# Reading an acidic, greasy strand: an antibody Fv against a DUF2294 protein

The chemical problem here is a mixed surface. The target strand running from L119 to N124 carries the acids E120 and D122, while I129 and F131 offer greasy contact right beside them. A second stretch, A61 to G65, adds T63, E64 and exposed backbone. A binder has to answer charge, grease and polar backbone at once.

The target is a DUF2294 domain-containing protein from Bacillales, and the sequence shown may be one domain of it. The structures and the binding outcomes below are all computed; nothing has been measured.

Target sequence: MKQVKINLPNLTDFEASQCTDTTRAASSGGMSIVNSVNGKRLTLNAIILDSLSHPDSIQIAYTEGVIAIAKNLGDKHTDYKLSKSGKMSVIYNTALVKEIVERYELDYSERTSLTFPVLETDENDGEVIVFIQMKSRVPEVENE

Starting Fv, heavy then light chain: VH: QVQLQESGAELVRPGASVKLSCKASGYDITEYWMNWVKQRPGQGLEWIGNIDAKLDIINYNQKFKDKATLTVDKSSNTAYIQLSSPTSEDSAVYYCTRSGLMGFYWGQGTTLTVSA VL: DIQLTQSPALMSASPGEKVTMTCSASSSILFMYWYQQKPRSSPKPWIYLTPLLYSGVPARFSGSGSGTSYSLTISSMEAEDAATYYCQQQDKLPVTFGGGTKLELK

Predicted starting complex, target first:
């Protein structure tokens, strides 16, 4: 798997777009969060699953604007069991979806599903961690 | 395992250009930014600059742009810093570091002593 | 340049005490990084992306903050925690470090 090298020079460049092109950011697609009256779930695409070597479960940690996903983030993290759905995997968990929606103030007024890209993958003592971009890091730019 | 092995301690006279090395193992040096950081005895940390060896991009801290030259030899997976016209103010430990979203991974440091 | 100001520059704590040190940024940043350095050693990664602990870092450590105000907390001081702690930002070039907080065992 190719790692996307990120130049971390300043906040404006890092937050240029939530949807960066494939030459400067992780591949398209990633994690989807479905928040509908008929069901609430978190979906991981094949790229995320391949990076994690197709685990049975994952752990999730939050930062400002970024979610970390790994097989193991530590003893204090919840193990979320994955159910297979084609080439994707799904977590059916209403509390988890609500937690993410509230933390990142996600707007479902005009849709039931939002998709967030992989920002980067990395290793920590042999454990692969996948980082998901939850917020654009580009400040709103007025027309100039 | 990821390792950054820096060259051994150096003792140089003022004005004698010096080149320090940092050999990366356990990963391809072109996959991450390589940084250099200066630490004078009993003092804090100063970022000198970094290099992206895949895209040939180099960023310098303006304080060091006339002092330091950063290079990478891709075939040996080794980064270098060259210090021009050293003075006693350049006596310090020099670290190479690999950076990413998880922050800096540090080499062991190379002590440079510039004799007055 | 984003200046990082650490406070205090020097502090002491007895075993079992709660320790809090701060890092203030001259303008808003998204992510704070922390390193532990002991004498004659290179800095070690300690905390990344503000609250995330690097592998092997004891759970008594925590990182918090946002915008311009960040902190590192040790819930209960242990002897091995005596070290200098540096904060760092890499949101904007040049990468900058705080001046450090030296934590001594009392």
């Amino acid at each position: 798997m190719k790692q996307v090298k990120i130049n971390l020079p300043n906040l404006t460049d890092f937050e240029a777009s939530q949807c960066t092109d494939t030459t400067r950011a992780a591949s398209s697609g990633g994690m989807s969060i479905v928040n509908s009256v008929n069901g609430k779930r978190l979906t991981l695409n094949a790229i995320i699953l391949d990076s994690l070597s197709h685990p049975d479960s994952i752990q999730i940690a939050y930062t400002e604007g970024v979610i970390a996903i790994a097989k193991n983030l530590g003893d204090k993290h919840t193990d979320y069991k994955l159910s297979k759905s084609g080439k994707m995997s799904v977590i059916y968990n209403t509390a988890l979806v609500k937690e993410i929606v509230e933390r990142y103030e996600l707007d479902y007024s005009e849709r039931t599903s939002l998709t967030f890209p992989v920002l980067e993958t990395d290793e920590n003592d042999g454990e692969v961690i996948v980082f998901i971009q939850m917020k654009s890091r580009v400040p709103e730019v007025e027309n100039e | 395992q990821v390792q950054l092995q820096e060259s051994g301690a150096e003792l140089v006279r003022p004005g004698a250009s010096v080149k320090l090395s940092c050999k990366a193992s356990g990963y391809d040096i072109t996959e991450y930014w390589m940084n250099w950081v200066k630490q004078r005895p009993g003092q804090g940390l100063e970022w000198i600059g970094n290099i992206d060896a895949k895209l040939d991009i180099i960023n310098y801290n303006q304080k060091f742009k006339d002092k330091a030259t950063l290079t990478v030899d891709k075939s040996s997976n080794t980064a270098y810093i060259q210090l021009s016209s050293p003075t006693s103010e350049d006596s310090a430990v020099y670290y190479c570091t690999r950076s990413g979203l998880m922050g800096f991974y540090w080499g062991q440091g190379t002590t440079l002593t510039v004799s007055a | 340049d984003i200046q990082l100001t650490q406070s205090p520059a020097l502090m002491s704590a007895s075993p079992g005490e709660k320790v809090t040190m701060t890092c203030s940024a001259s303008s808003s940043i998204l992510f704070m990084y922390w390193y532990q350095q002991k004498p004659r050693s290179s800095p070690k990664p300690w905390i990344y992306l503000t609250p995330l602990l690097y592998s092997g870092v004891p759970a008594r450590f925590s990182g918090s903050g946002s915008g311009t105000s960040y902190s590192l907390t040790i819930s209960s001081m242990e002897a091995e925690d005596a070290a200098t702690y540096y904060c760092q930002q890499q949101d904007k070039l040049p990468v900058t470090f705080g001046g450090g907080t030296k934590l001594e065992l009392k």

Binder residues carry HC or LC, and residues without a chain label belong to the target. Numbering is sequential along each chain, not Kabat or IMGT. In the starting model, HC R98 forms a salt bridge with D122, HC L101 and M102 cover the greasy patch, and the light chain sits along T63, D125 and R137. This is the first reference. Each mutant is compared with the reference of the moment, and replaces it only if it ranks better.

## CDR-H3 over F131, with light-chain partners

The first mutant pairs HC M102→L with LC P51→F. M102 packs against D122, N124, I129 and F131, and P51 rests on T63. Predicted affinity decreases, so the reference stays. The model finds no binding pose it trusts, which leaves no new contacts to read. Both swaps keep apolar character, so polarity alone doesn't explain the drop.

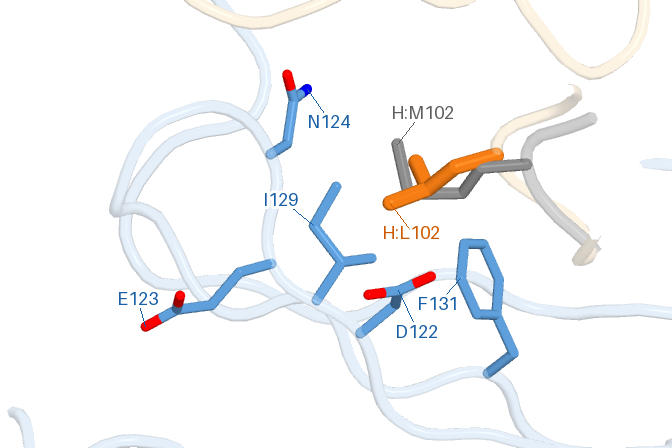
HC M102→L near target residues D122, N124, I129 and F131, with the old side chain gray, the new one orange and the target blue. Each close-up shows one of several predicted models, with close polar atoms joined by dashes; a bond that most other predictions lack is treated as absent in the text.

The next mutant repeats HC M102→L, now with LC L30→S in CDR-L1, where L30 packs on R137. Again predicted affinity decreases and the reference is kept. No reliable pose emerges here either. Serine is smaller and would probably cover R137 less well, but the pairing hides which swap matters.

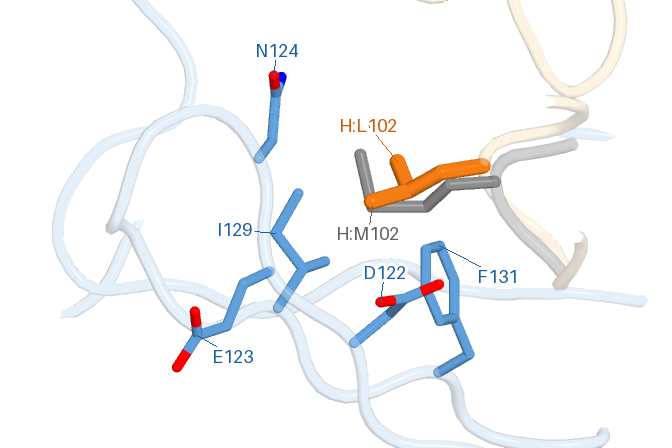
HC M102→L beside target residues D122, N124, I129 and F131.

What if the light chain gets bulkier? LC Y48→W changes a framework residue that packs on F131, and LC P51→F again replaces the proline at T63. Predicted affinity decreases sharply, and the reference holds. Without a dependable pose the cause stays open; the added bulk of two large rings may be hard to fit.

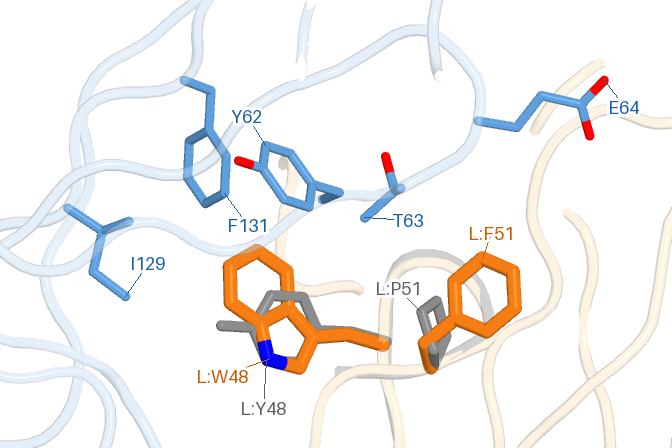
LC Y48→W and P51→F laid onto the earlier design's pose, near target residues Y62, T63 and F131.

Another mutant combines HC L101→W with LC L30→Y. L101 packs on L119, E120 and F131, and its backbone hydrogen-bonds to E120; L30 packs on R137. Predicted affinity decreases, and the reference is unchanged. The new pose can't be trusted, though tryptophan's size may be awkward where leucine already touches three residues.

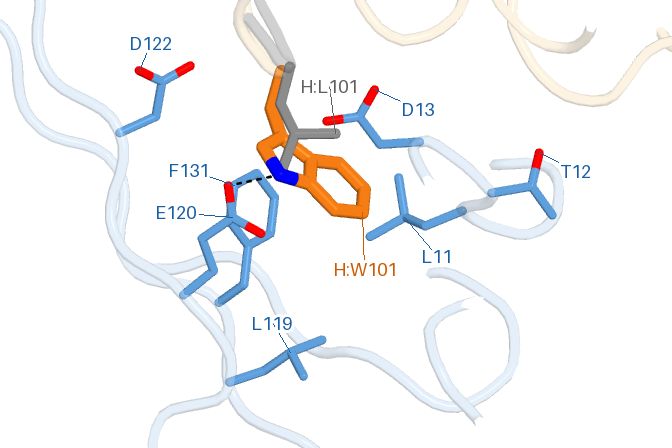
HC L101→W near target residues L119, E120, D122 and F131.

## CDR-L2 along T63 and D125

LC L49 packs on T63 and F131. This mutant makes it isoleucine and also changes HC T30→R, at a CDR-H1 position with no steady target contact. The result is a decrease in predicted affinity, and the reference remains. There is no confident placement to inspect. Isoleucine matches leucine in size but branches differently, so shape is one possible factor; the new arginine is another.

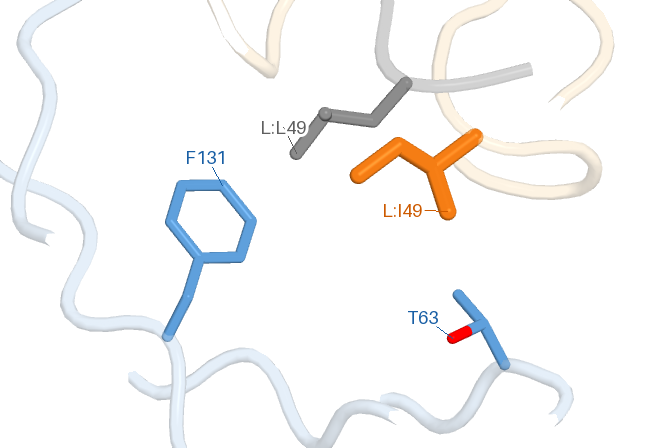
LC L49→I near target residues T63 and F131.

Next come LC S55→Q and HC I29→V. S55 packs on D125 and hydrogen-bonds to it, while I29 has no steady target contact. Predicted affinity stays about level, so the reference is not replaced. The pose shifts: Q55 packs on N124 and D125, and its backbone hydrogen-bonds to N124. One polar contact seems to be traded for another, which would fit the flat result. V29 still touches nothing steadily.

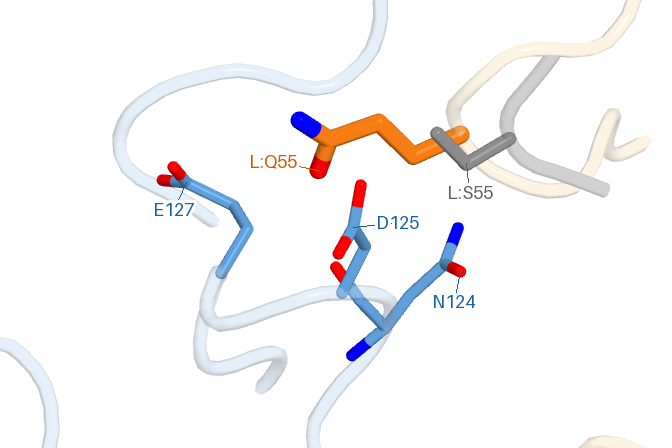
LC S55→Q near target residues N124 and D125.

## CDR-L1 and CDR-L2 at E64 and N124

Here LC F31→Y joins LC Y54→H. F31 packs on E64, and Y54 makes only marginal contact with N124. Predicted affinity increases, and this mutant becomes the new reference. In a shifted pose, Y31 keeps E64 and its side chain hydrogen-bonds to the backbone of G65, while H54 hydrogen-bonds to N124. Both swaps gain a polar contact on a polar stretch, which probably helps, but their shares can't be separated.

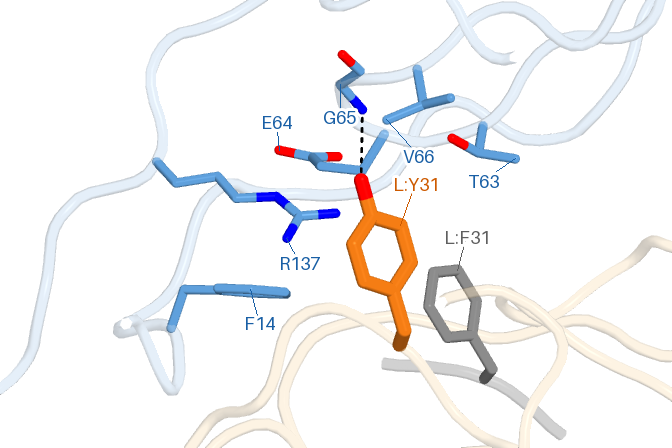
LC F31→Y near target residues T63, E64 and G65.

## Around and behind the contact surface

LC I29→V and LC L93→Y both fall at positions with no steady target contact. Predicted affinity nonetheless decreases sharply, and the reference stays. No pose is reliable, and the earlier contacts don't explain the size of the loss.

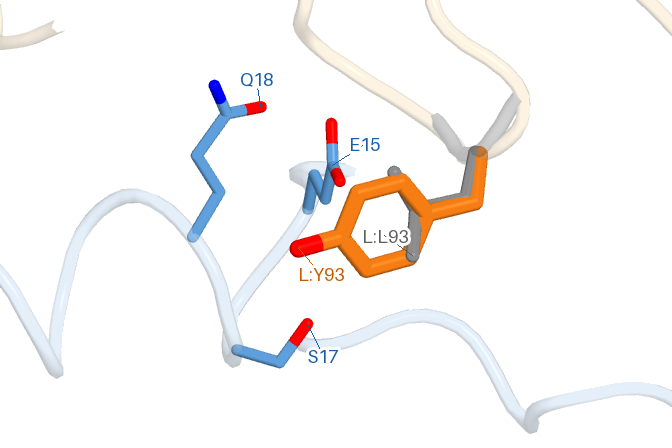
LC L93→Y laid onto the earlier design's pose, near target residues E15, S17 and Q18.

LC L49→I returns, this time with HC F104→L. L49 packs on T63 and F131; F104, in CDR-H3, has no steady target contact. Predicted affinity falls a long way, and the reference is retained. Again the model offers no pose worth interpreting. L49→I has now coincided with a decrease beside two different partners, but losing the F104 ring could also contribute.

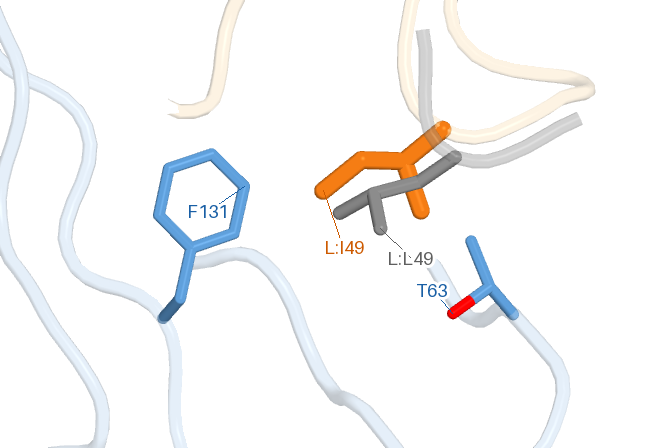
LC L49→I near target residues T63 and F131.

HC N35→S and LC S28→V form the next pair, and neither original residue has a steady contact with the target. The outcome is a large decrease in predicted affinity, with the reference left in place. The pose is not credible, and the contacts give no reason for the loss.

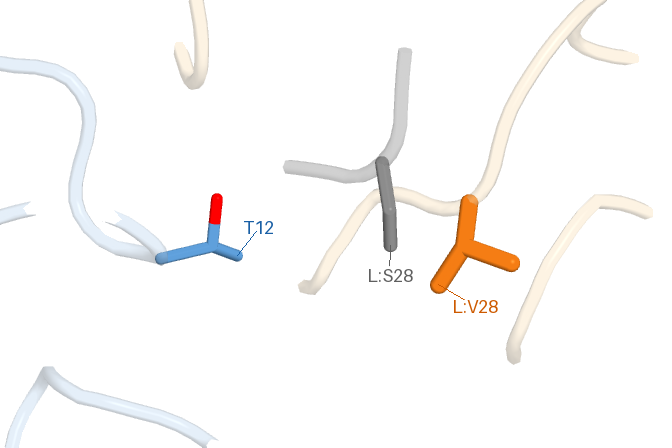
LC S28→V near target residue T12.

## CDR-H1 beside E120 and D122

HC Y32 packs on D122 and hydrogen-bonds to it. The swap is Y32→R, made together with LC P51→F, where P51 now only grazes Y62. Predicted affinity increases, and this mutant becomes the reference. R32 forms salt bridges with E120 and D122, packs on E120, and its side chain hydrogen-bonds to the backbone of T121. F51 packs on T63; Y31 also gains T63, while LC L52 loses it. A positive charge between two acids is the likeliest help, though F51 may share the credit.

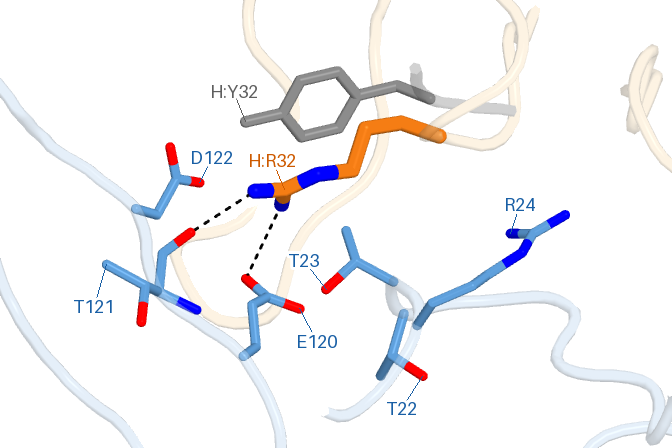
HC Y32→R near target residues E120, T121 and D122.

On the light chain, LC H54→Q and LC Q90→N go in together. H54 hydrogen-bonds to N124, and Q90 has no steady contact in this reference. Predicted affinity decreases, so H54 and Q90 stay. Q54 keeps the bond to N124, and N90 touches nothing steadily. The pose shifts, however, and LC L30 loses E64 while LC S55 loses N124, which may account for the drop.

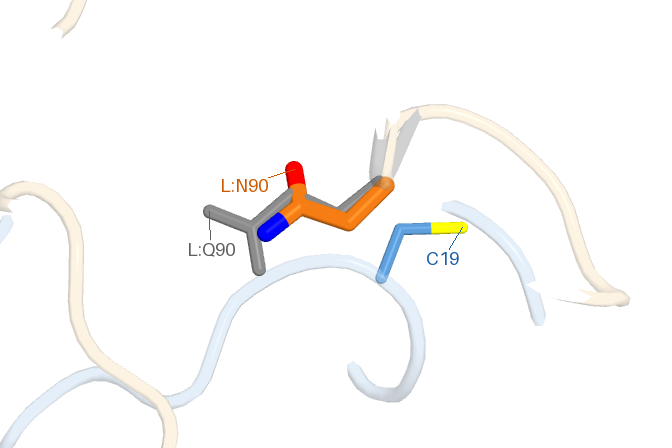
LC Q90→N near target residue C19, with the old binder laid onto the new pose.

The following mutant reverses HC R32→Y and adds LC K92→E. R32 holds its salt bridges to E120 and D122; K92 has no steady target contact. Predicted affinity decreases sharply, and the reference keeps R32. No trustworthy pose appears. Both swaps remove positive charge facing an acidic target surface, a plausible reason, but they can't be told apart.

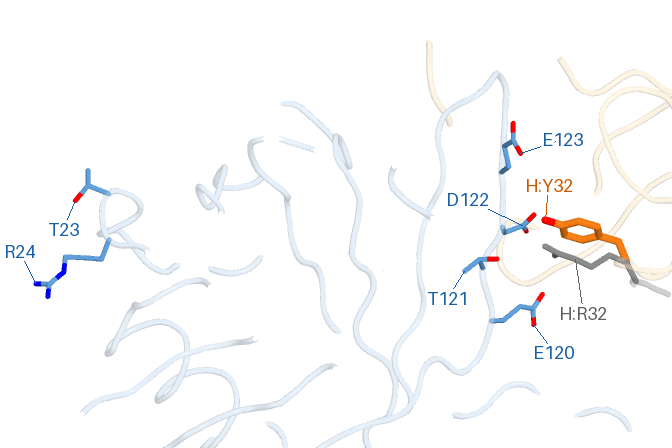
HC R32→Y near target residues E120, T121 and D122.

## The greasy end at I129 and F131

HC M102→K and LC Y48→I both change residues at F131. M102 packs on D122, I129 and F131, and Y48 packs on F131. Predicted affinity drops steeply, and the reference stands. The pose is unreliable. A charged lysine probably suits I129 and F131 poorly, despite D122 nearby, though losing the Y48 ring could matter as well.

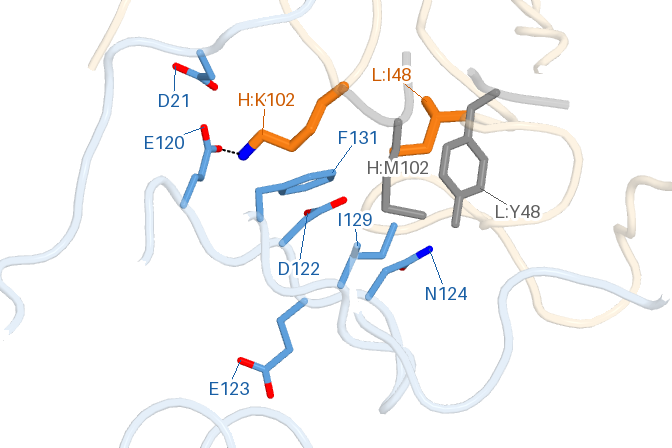
HC M102→K and LC Y48→I near target residues D122, I129 and F131.

HC M102→L comes back with a new partner, LC F51→H. M102 has the contacts just described, and F51 packs on T63. Predicted affinity increases, and the mutant becomes the reference. The pose shifts: L102 packs on D122, N124 and F131, and H51's side chain hydrogen-bonds to the backbone of Y62. That polar contact may help, but neither swap is isolated.

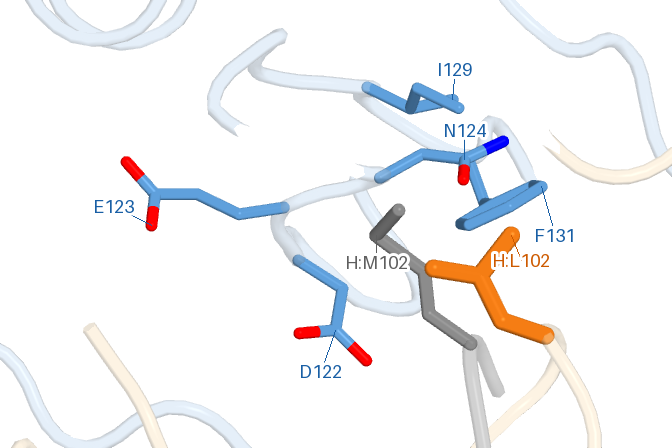
HC M102→L near target residues D122, N124, I129 and F131.

## The final interface

That last mutant is the best design overall, with predicted affinity far above the start. It differs by HC Y32→R and M102→L, and by LC F31→Y, P51→H and Y54→H.

Final Fv, heavy then light chain: VH: QVQLQESGAELVRPGASVKLSCKASGYDITERWMNWVKQRPGQGLEWIGNIDAKLDIINYNQKFKDKATLTVDKSSNTAYIQLSSPTSEDSAVYYCTRSGLLGFYWGQGTTLTVSA VL: DIQLTQSPALMSASPGEKVTMTCSASSSILYMYWYQQKPRSSPKPWIYLTHLLHSGVPARFSGSGSGTSYSLTISSMEAEDAATYYCQQQDKLPVTFGGGTKLELK

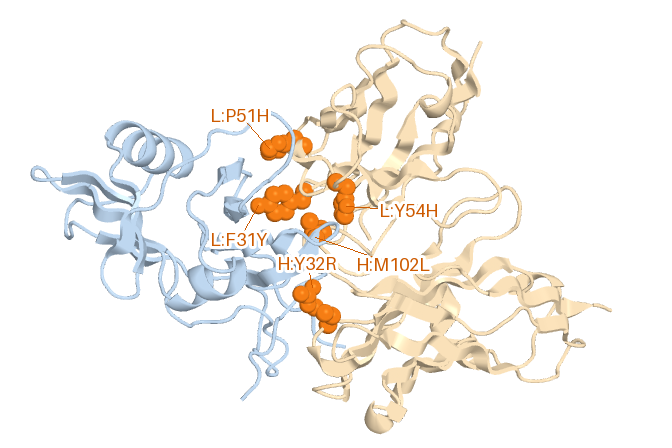
The whole final complex, with the target pale blue, the binder pale orange and the side chains that differ from the start as orange spheres.

## What this target wants from a binder

The predictions favor positive charge at the acids. HC R98 pairs with D122 throughout the accepted designs, and HC R32 reaches both E120 and D122. Arginine at 32 is on the better side of both comparisons, each with a second swap attached.

Against L119, I129 and F131, they favor apolar side chains at HC 101 and 102. Leucine at 102 depends on its company: it accompanies two decreases and one increase. Lysine there, and tryptophan at 101, appear only in mutants that lose predicted affinity. LC 48 is best left as tyrosine, since both tryptophan and isoleucine coincide with large losses, and LC 49 as leucine.

Along T63 to N124, polar groups that still pack look useful: tyrosine at LC 31, histidine at LC 54, and serine at LC 55, where glutamine is about as good. LC 51 is context-dependent, with phenylalanine and histidine each accepted in one setting.

What to avoid is charge on the greasy patch, extra bulk where contacts are already close, and casual changes at positions that touch nothing. Several of those coincide with large predicted losses that the contacts can't explain.